Reading a nanobody interface on an EthD domain-containing protein

The surface our nanobody covers belongs to an EthD domain-containing protein from Alphaproteobacteria. It combines a largely hydrophobic stretch of strands with neighbouring helices and loops.

Target sequence: MKDYCFVVFTKPVAGQDAEYNRWYDTRHVPDVLAVPGFVSARRYAADVEGGRQYLALYGMKADDPEAVLADLSARAGTERMPMSPALDNESISAVLYEALEPLEAASE

Starting nanobody: QWQLVESGGGLVQAGGSLRLSCTASGFTVIIDQMGWYRQTAGNEREWVAFIDLFNYIKYADSVKGRFTISRDNAKNTVYLQMNSLKPEDTAVYYCAAKYTLPSEPDRTYLYWGQGTPVTVSS

The two are predicted to dock like this:
């Protein structure tokens, strides 16, 4: 079993930030965390060229991360994980990182 | 290695149907969308349809109501069901996988299949 970070960049449809963030925070993040293998989530935002961009970092623990992502994809767009029309679907960028060894010093 | 393996092309009479499939394997990146483009001789590739990571589907206007894109539960294979085919649908159909790179998360790329020819005879 290894640790991963699932990194997702998205943008709202122009002018729909409030509904996008409401859906993301109150529905989407909990639905992602309900997928076995996901163990944590934190969201970030930055102002970038073209508007405000949002980042979600999901912690994942899995033997087979592809199976975890397949489960996520199978739920998306169903009643288990409804998607919002406030999400700009063309903005989605998703990348999976494998965790490297911890950088912190070992405790004595 | 990264592969997109297409199948299902061929010769069909106008009004007929074909089902294309595309299986992705060996990708070391997340595929954001999978879809289909088509190209006739002397022209640029024309987008046809895609399905994204979150099951959002979009079609080009020229194929709406006649073509259906779908993905199996394994999510490594997409299908294009082409019904009510017209001679104008004659083209080489390319599967495409849209992805991003960790170093350039704001830039997207397309990885192309080799193409499968479809001929619709009148």
């Amino acid at each position: 079993m290894k640790d991963y970070c699932f990194v997702v960049f998205t943008k709202p449809v122009a002018g729909q930030d409030a509904e996008y963030n409401r859906w993301y925070d109150t529905r989407h993040v909990p639905d992602v965390l309900a997928v076995p293998g996901f163990v944590s989530a934190r969201r970030y935002a930055a102002d970038v060229e073209g508007g405000r961009q949002y980042l979600a970092l999901y912690g994942m623990k899995a033997d087979d991360p592809e199976a975890v992502l397949a489960d996520l994809s199978a739920r998306a767009g169903t009643e288990r994980m409804p998607m919002s029309p406030a999400l700009d679907n063309e903005s989605i960028s998703a990348v999976l990182y494998e965790a490297l060894e911890p950088l912190e010093a070992a405790s004595e | 290695q990264w592969q997109l393996v297409e199948s299902g092309g061929g010769l069909v009479q106008a009004g007929g149907s074909l089902r294309l499939s595309c299986t992705a394997s060996g990708f070391t990146v997340i595929i954001d969308q999978m879809g289909w483009y088509r190209q006739t001789a002397g022209n640029e590739r024309e987008w046809v349809a895609f399905i994204d990571l979150f099951n959002y589907i979009k079609y080009a206007d020229s194929v709406k109501g006649r073509f259906t894109i779908s993905r199996d539960n394994a999510k490594n294979t997409v299908y294009l069901q082409m019904n009510s085919l017209k001679p104008e649908d004659t083209a080489v159909y390319y599967c495409a996988a849209k992805y991003t790179l960790p170093s350039e998360p704001d830039r997207t790329y397309l990885y192309w299949g080799q193409g499968t020819p479809v001929t619709v005879s009148s």

Numbering runs sequentially along each chain and follows no antibody scheme. All structures and binding changes here are computed, and none is confirmed by measurement. Each variant is made from the best design so far, the incumbent, and compared with it. Its mutations carry forward only if it takes the incumbent's place.

1. How does K58N/D106S fare against the target compared with the starting design? Result: It is predicted to fare worse. Lys58 in CDR2 and Asp106 in CDR3 both trade a charge for a neutral polar group. Neither design can be placed reliably on the target, so contacts offer no explanation.

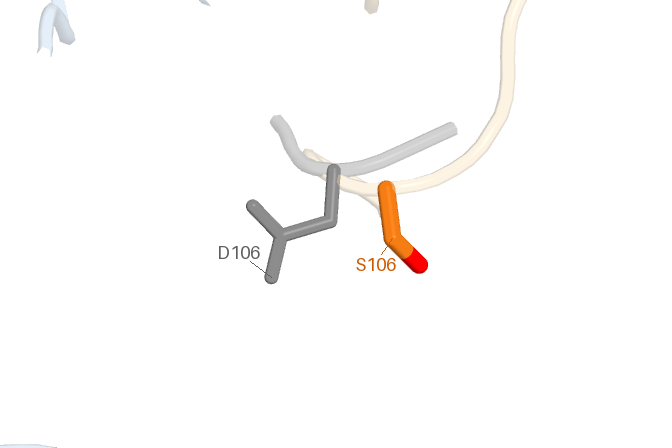
D106S, with the old binder laid onto the new pose, the old side chain gray and the new orange; target residues, blue elsewhere, are too distant to draw. The close-ups each come from a single predicted structure, whose polar contacts are dashed; a bond that most other predictions lack is treated as absent in the text.

2. Can you assess whether Y56Q damages binding? Result: It does; predicted binding suffers. An aromatic ring in CDR2 gives way to a flexible amide. The ring may offer useful packing surface, but without a dependable pose for either design, that remains a guess.

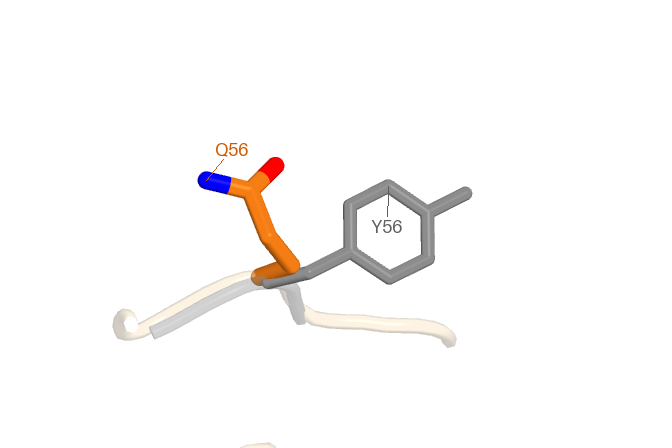
Y56Q, with the old binder laid onto the new pose and no target residue near enough to draw.

3. Does D106G reduce binding to the target? Result: No, it greatly increases predicted binding, and this variant becomes the incumbent. The nanobody now settles into a defined pose, with the backbone of Gly106 in CDR3 hydrogen-bonding to target Ser93. Glycine has no side chain and permits unusual backbone angles, which plausibly lets the loop lie close against the strand.

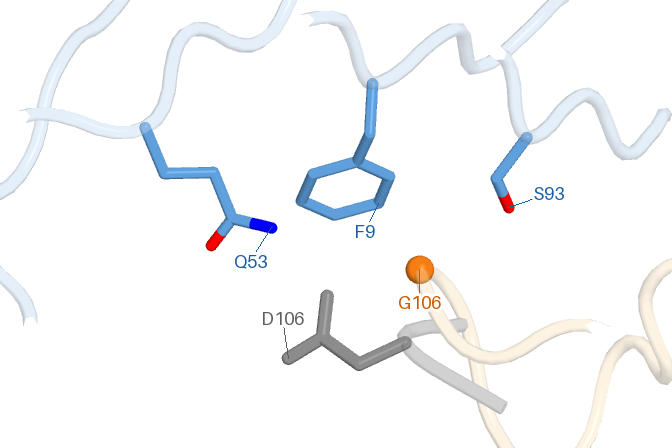
D106G with target Phe9, Gln53 and Ser93.

4. How does F50H/P102W change affinity? Result: It is predicted to lower it sharply. In CDR2, Phe50 rests against target Glu90, whereas His50 hydrogen-bonds to it. In CDR3, Trp102 keeps proline's packing and backbone hydrogen bond with target Tyr97 but loses target Val95. Binder Asp52 also loses its bond to target Asn89. Either mutation could be responsible.

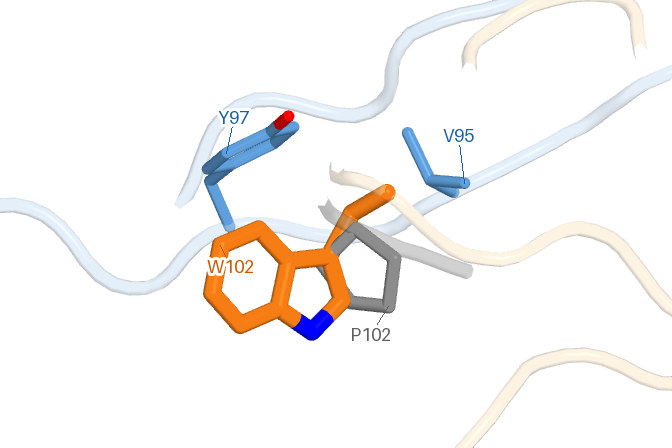
P102W with target Val95 and Tyr97.

5. Does I30V bring about stronger binding than the incumbent's? Result: No; modelled binding is about the same, and the incumbent stays. Ile30 in CDR1 sits against target Phe6, Leu69, Ala94, Val95 and Leu96. The shorter valine gives up both leucines, while binder Phe54 gains contact with target His28. The hydrophobic patch appears to accept either branched side chain.

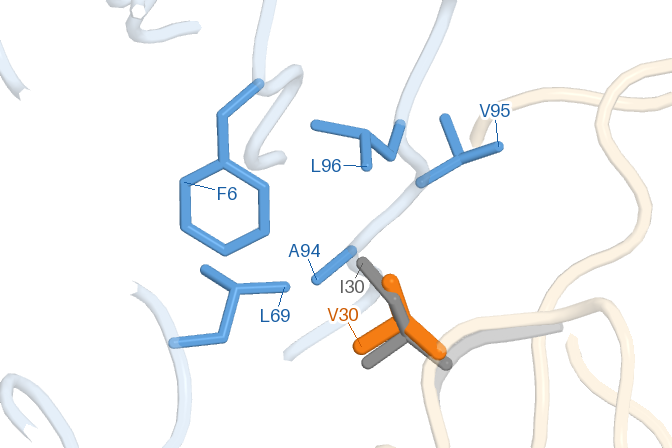
I30V with target Phe6, Leu69, Ala94, Val95 and Leu96.

6. Is D32N/P102S likely to harm binding? Result: No, it is predicted to be neutral, and it is not kept. Asn32 in CDR1 preserves aspartate's contact with target Ser93 and its hydrogen bond to the backbone of target Ala94, and adds packing there. Ser102 holds target Tyr97 but loses Val95. Binder Ile30 leaves target Ala94, and binder Lys98 loses its bond to the backbone of target Glu90. These losses seem tolerable, or are offset.

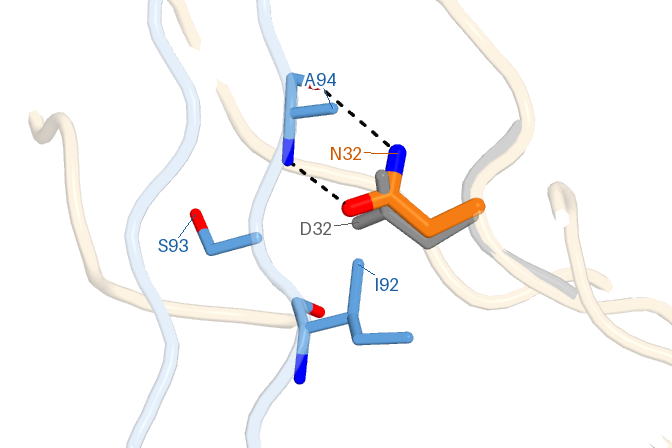
D32N with target Ile92, Ser93 and Ala94.

7. How does I30V/S103F fare against the incumbent? Result: It fares far worse in the prediction. Val30 loses target Leu69, but I30V alone is neutral, so suspicion falls on S103F in CDR3. Ser103 has no lasting target contact, while Phe103 leans on target Tyr97. Meanwhile binder Pro102 loses its backbone bond to that tyrosine, and packing on target Ser93 shifts from binder Thr108 to Thr100. The new ring may pull the loop out of position.

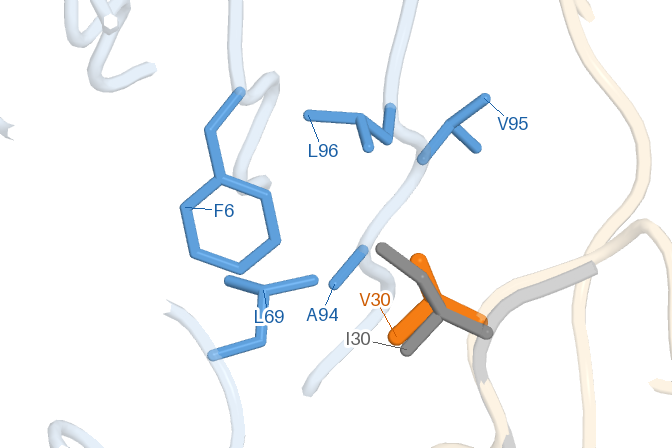
I30V with target Phe6, Leu69, Ala94, Val95 and Leu96.

8. Would you judge that I30V/K98R damages binding? Result: It doesn't; predicted binding improves, and both mutations enter the incumbent. Lys98 in CDR3 forms a salt bridge with target Glu90 and bonds to its backbone. Arg98 gives up the bridge but bonds to the backbones of both Glu90 and Ile92. Val30 loses target Leu96, binder Asp32 loses target Ser93 and Ala94, and binder Phe54 gains target His28. Since I30V alone is neutral, arginine probably supplies the gain, its broad guanidinium group being suited to spanning backbone carbonyls.

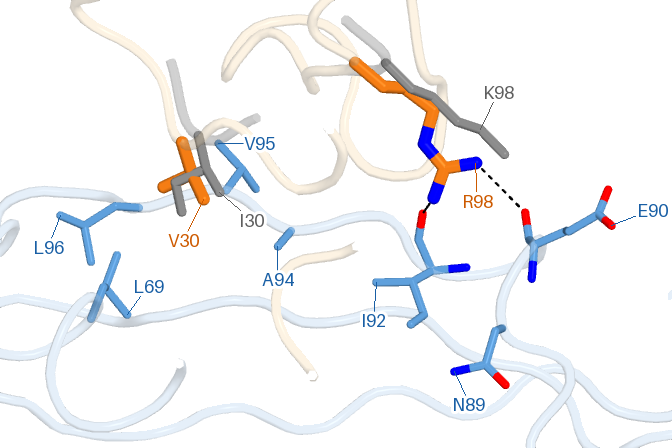
I30V/K98R with target Leu69, Asn89, Glu90, Ile92 and Ala94 to Leu96.

9. Does F50V/L101V reduce binding? Result: Yes, computed binding falls steeply. In the incumbent, Phe50 only grazes target Glu90, and Leu101 in CDR3 only brushes target Val95, yet shrinking both leaves no reliable pose. Such light contacts hardly explain the loss. One or both side chains may support the nanobody's own loops.

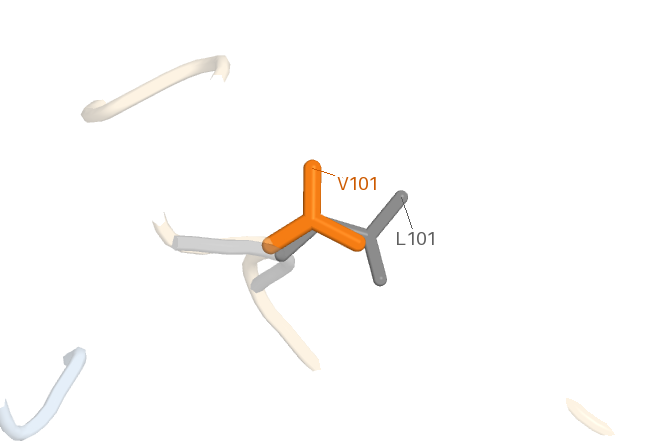
L101V, with no target residue near enough to draw.

10. What does R98H/T100Y do to affinity? Result: It is expected to lower it greatly. Arg98 bonds to the target's loop backbone, while its CDR3 neighbour Thr100 hydrogen-bonds to target Ser93 and touches Val95. The variant has no trustworthy placement. Histidine may be too short, or tyrosine too bulky, and this pair cannot separate the two.

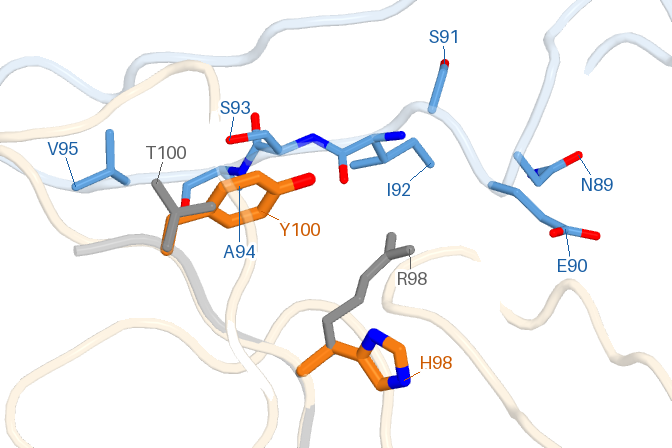
R98H/T100Y laid onto the earlier design's pose, with target Asn89 through Val95.

11. Does R98H alone give stronger binding than the incumbent's? Result: No, predicted binding weakens greatly. Arginine's bonds to the backbones of target Glu90 and Ile92 vanish, and His98 finds no stable partner on the target. Binder Asp32 regains target Ser93 and Ala94, but that does not compensate. Position 98 seems to need a long, positively charged hydrogen-bond donor.

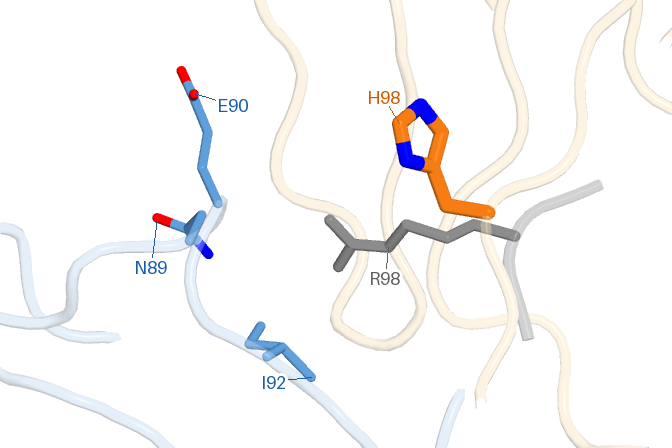
R98H with target Asn89, Glu90 and Ile92.

12. Is F54T likely to be harmful? Result: Yes, it is predicted to be very harmful. Phe54 in CDR2 nestles among target His28, Leu72, Ala76, Met83 and Ile92, and with threonine no convincing pose remains. A small polar side chain presumably cannot fill this mostly hydrophobic pocket.

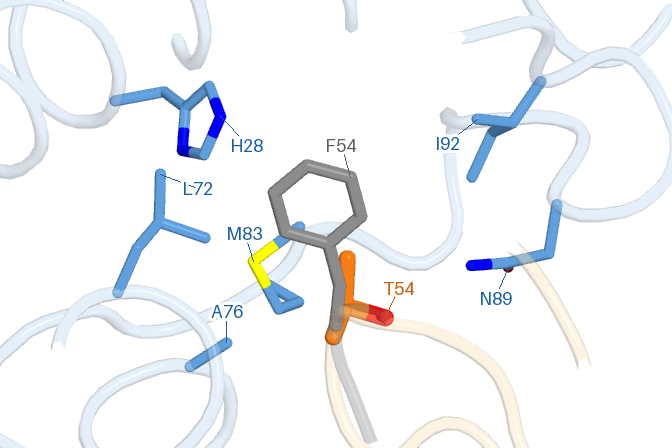
F54T laid onto the earlier design's pose, with target His28, Leu72, Ala76, Met83 and Ile92.

13. How does F54G/T100S compare with the incumbent? Result: It is predicted to fare far worse. Glycine removes the ring from that same pocket, serine removes a methyl group beside target Val95, and the pose becomes uncertain. Given F54T, losing the ring could be enough, but the share due to T100S is unknown.

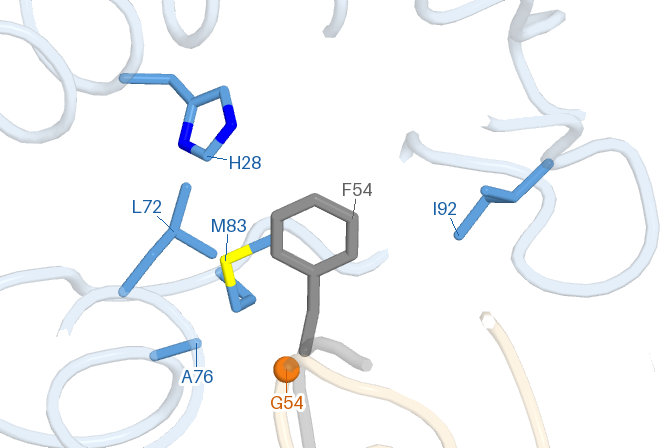
F54G laid onto the earlier design's pose, with target His28, Leu72, Ala76, Met83 and Ile92.

14. Can you assess whether Y56T/P102F damages binding? Result: It does; modelled binding suffers badly. Tyr56 lies against target Asn89, and Pro102 meets target Val95 and Tyr97, but the variant finds no dependable pose. Earlier variants that remove the ring at 56 or add one at 102 also lose ground, so either change may matter.

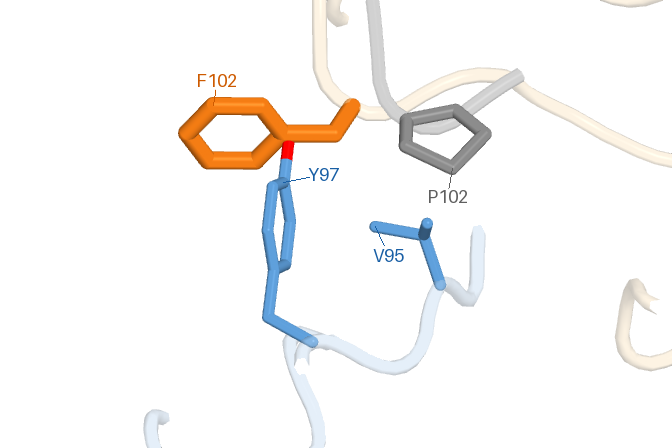
P102F laid onto the earlier design's pose, with target Val95 and Tyr97.

15. Does V30Y/G106L reduce binding? Result: Yes, predicted binding drops. Tyr30 keeps target Phe6, Leu69 and Ala94 but loses Val95. Leu106 contacts target Phe9 and gives up glycine's bond to Ser93, while binder Pro105 makes the opposite exchange. Binder Leu53 gains target Ile92, and framework Arg71 loses its bond to target Ser73. Added bulk at either site may shift the fit.

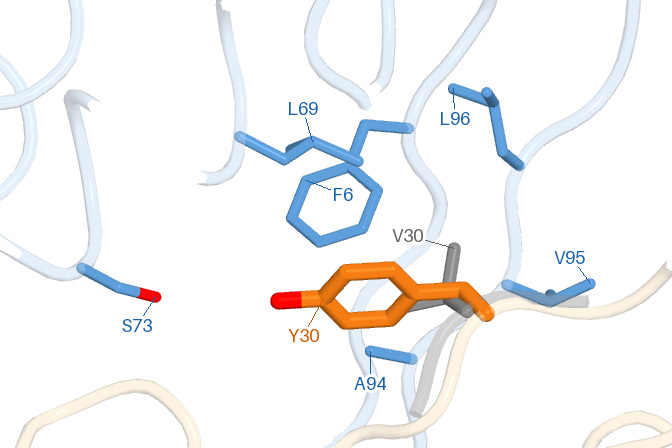
V30Y with target Phe6, Leu69, Ser73 and Ala94 to Leu96.

16. How does N55L/K58R change affinity? Result: Computed affinity falls sharply. In CDR2, Asn55 hydrogen-bonds to the backbones of target Ser73 and Ala76, and Lys58 forms a salt bridge with target Glu90. The variant cannot be placed with confidence. Leucine's side chain cannot hydrogen-bond, whereas arginine keeps the charge, so chemistry points toward N55L, though neither mutation is tested alone.

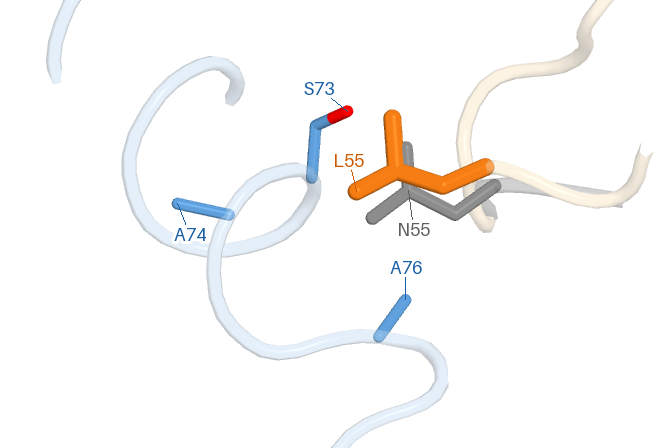
N55L laid onto the earlier design's pose, with target Ser73, Ala74 and Ala76.

17. Does G106M bring about stronger binding? Result: No, binding weakens in the model. Met106 reaches target Phe9 and Gln53, but the backbone bond to target Ser93 passes to binder Pro105. Binder Pro102 loses target Val95, and binder Thr108 loses target Ser93. A side chain here apparently disturbs the loop's fit by more than its own packing repays.

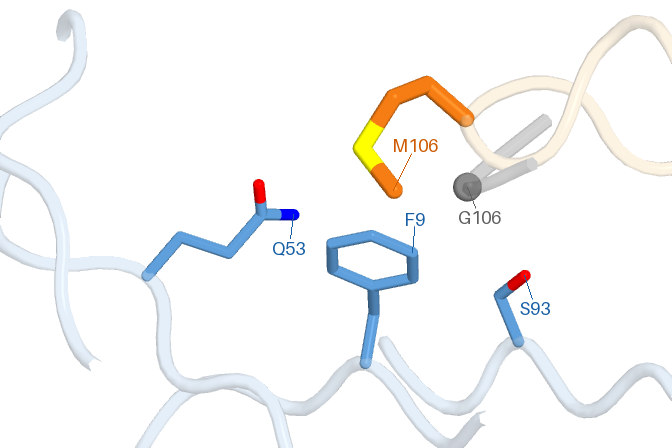
G106M with target Phe9, Gln53 and Ser93.

18. Is D52N/L110I likely to harm binding? Result: No, it is predicted to be beneficial, and this variant becomes the incumbent. Asn52 in CDR2 hydrogen-bonds to target Asn89 just as aspartate does, and neither residue at CDR3 position 110 stays in touch with the target. The contacts do not explain the gain. Removing a negative charge near target Glu90 may help, but neither mutation is isolated.

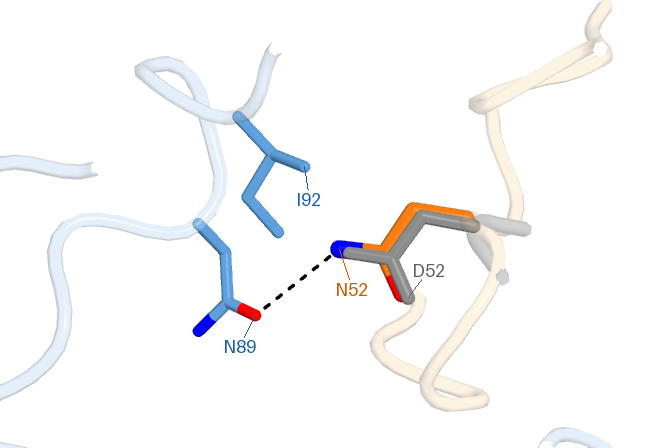
D52N with target Asn89 and Ile92.

The best design overall is variant 18, which carries I30V/D52N/K98R/D106G/L110I. It is predicted to bind far better than the start, with a confidently modelled interface.

Final nanobody: QWQLVESGGGLVQAGGSLRLSCTASGFTVVIDQMGWYRQTAGNEREWVAFINLFNYIKYADSVKGRFTISRDNAKNTVYLQMNSLKPEDTAVYYCAARYTLPSEPGRTYIYWGQGTPVTVSS

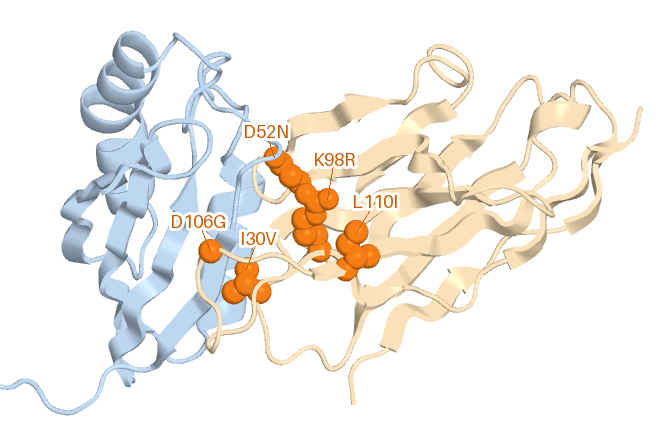
The whole final complex, with the target pale blue, the binder pale orange and side chains that differ from the start as orange spheres.

So what does this target want from a binder? Along its strands, the predictions favor a close-fitting CDR3: Gly106, Thr100 and Thr108 meet target Ser93, Pro105 covers target Phe9, and Pro102 holds target Val95 and Tyr97. Nearby, binder position 30 can be valine or isoleucine.

In CDR2, they favor the ring of Phe54 in the hydrophobic pocket, surrounded by Asn55 bonding to target backbone, Asn52 and Tyr56 at target Asn89, and Phe50 and Lys58 at target Glu90. Several of these are tested only in paired mutations, so their individual importance is less certain. At binder position 98, arginine is preferred to lysine and strongly to histidine, although its backbone bonds are not among the final model's contacts.

The predictions argue against a side chain at binder position 106, a small residue at 54, losing the ring at 56, and probably a bulky ring at 103. Extra packing from CDR3 does not appear to pay when it displaces the loop's backbone hydrogen bonds.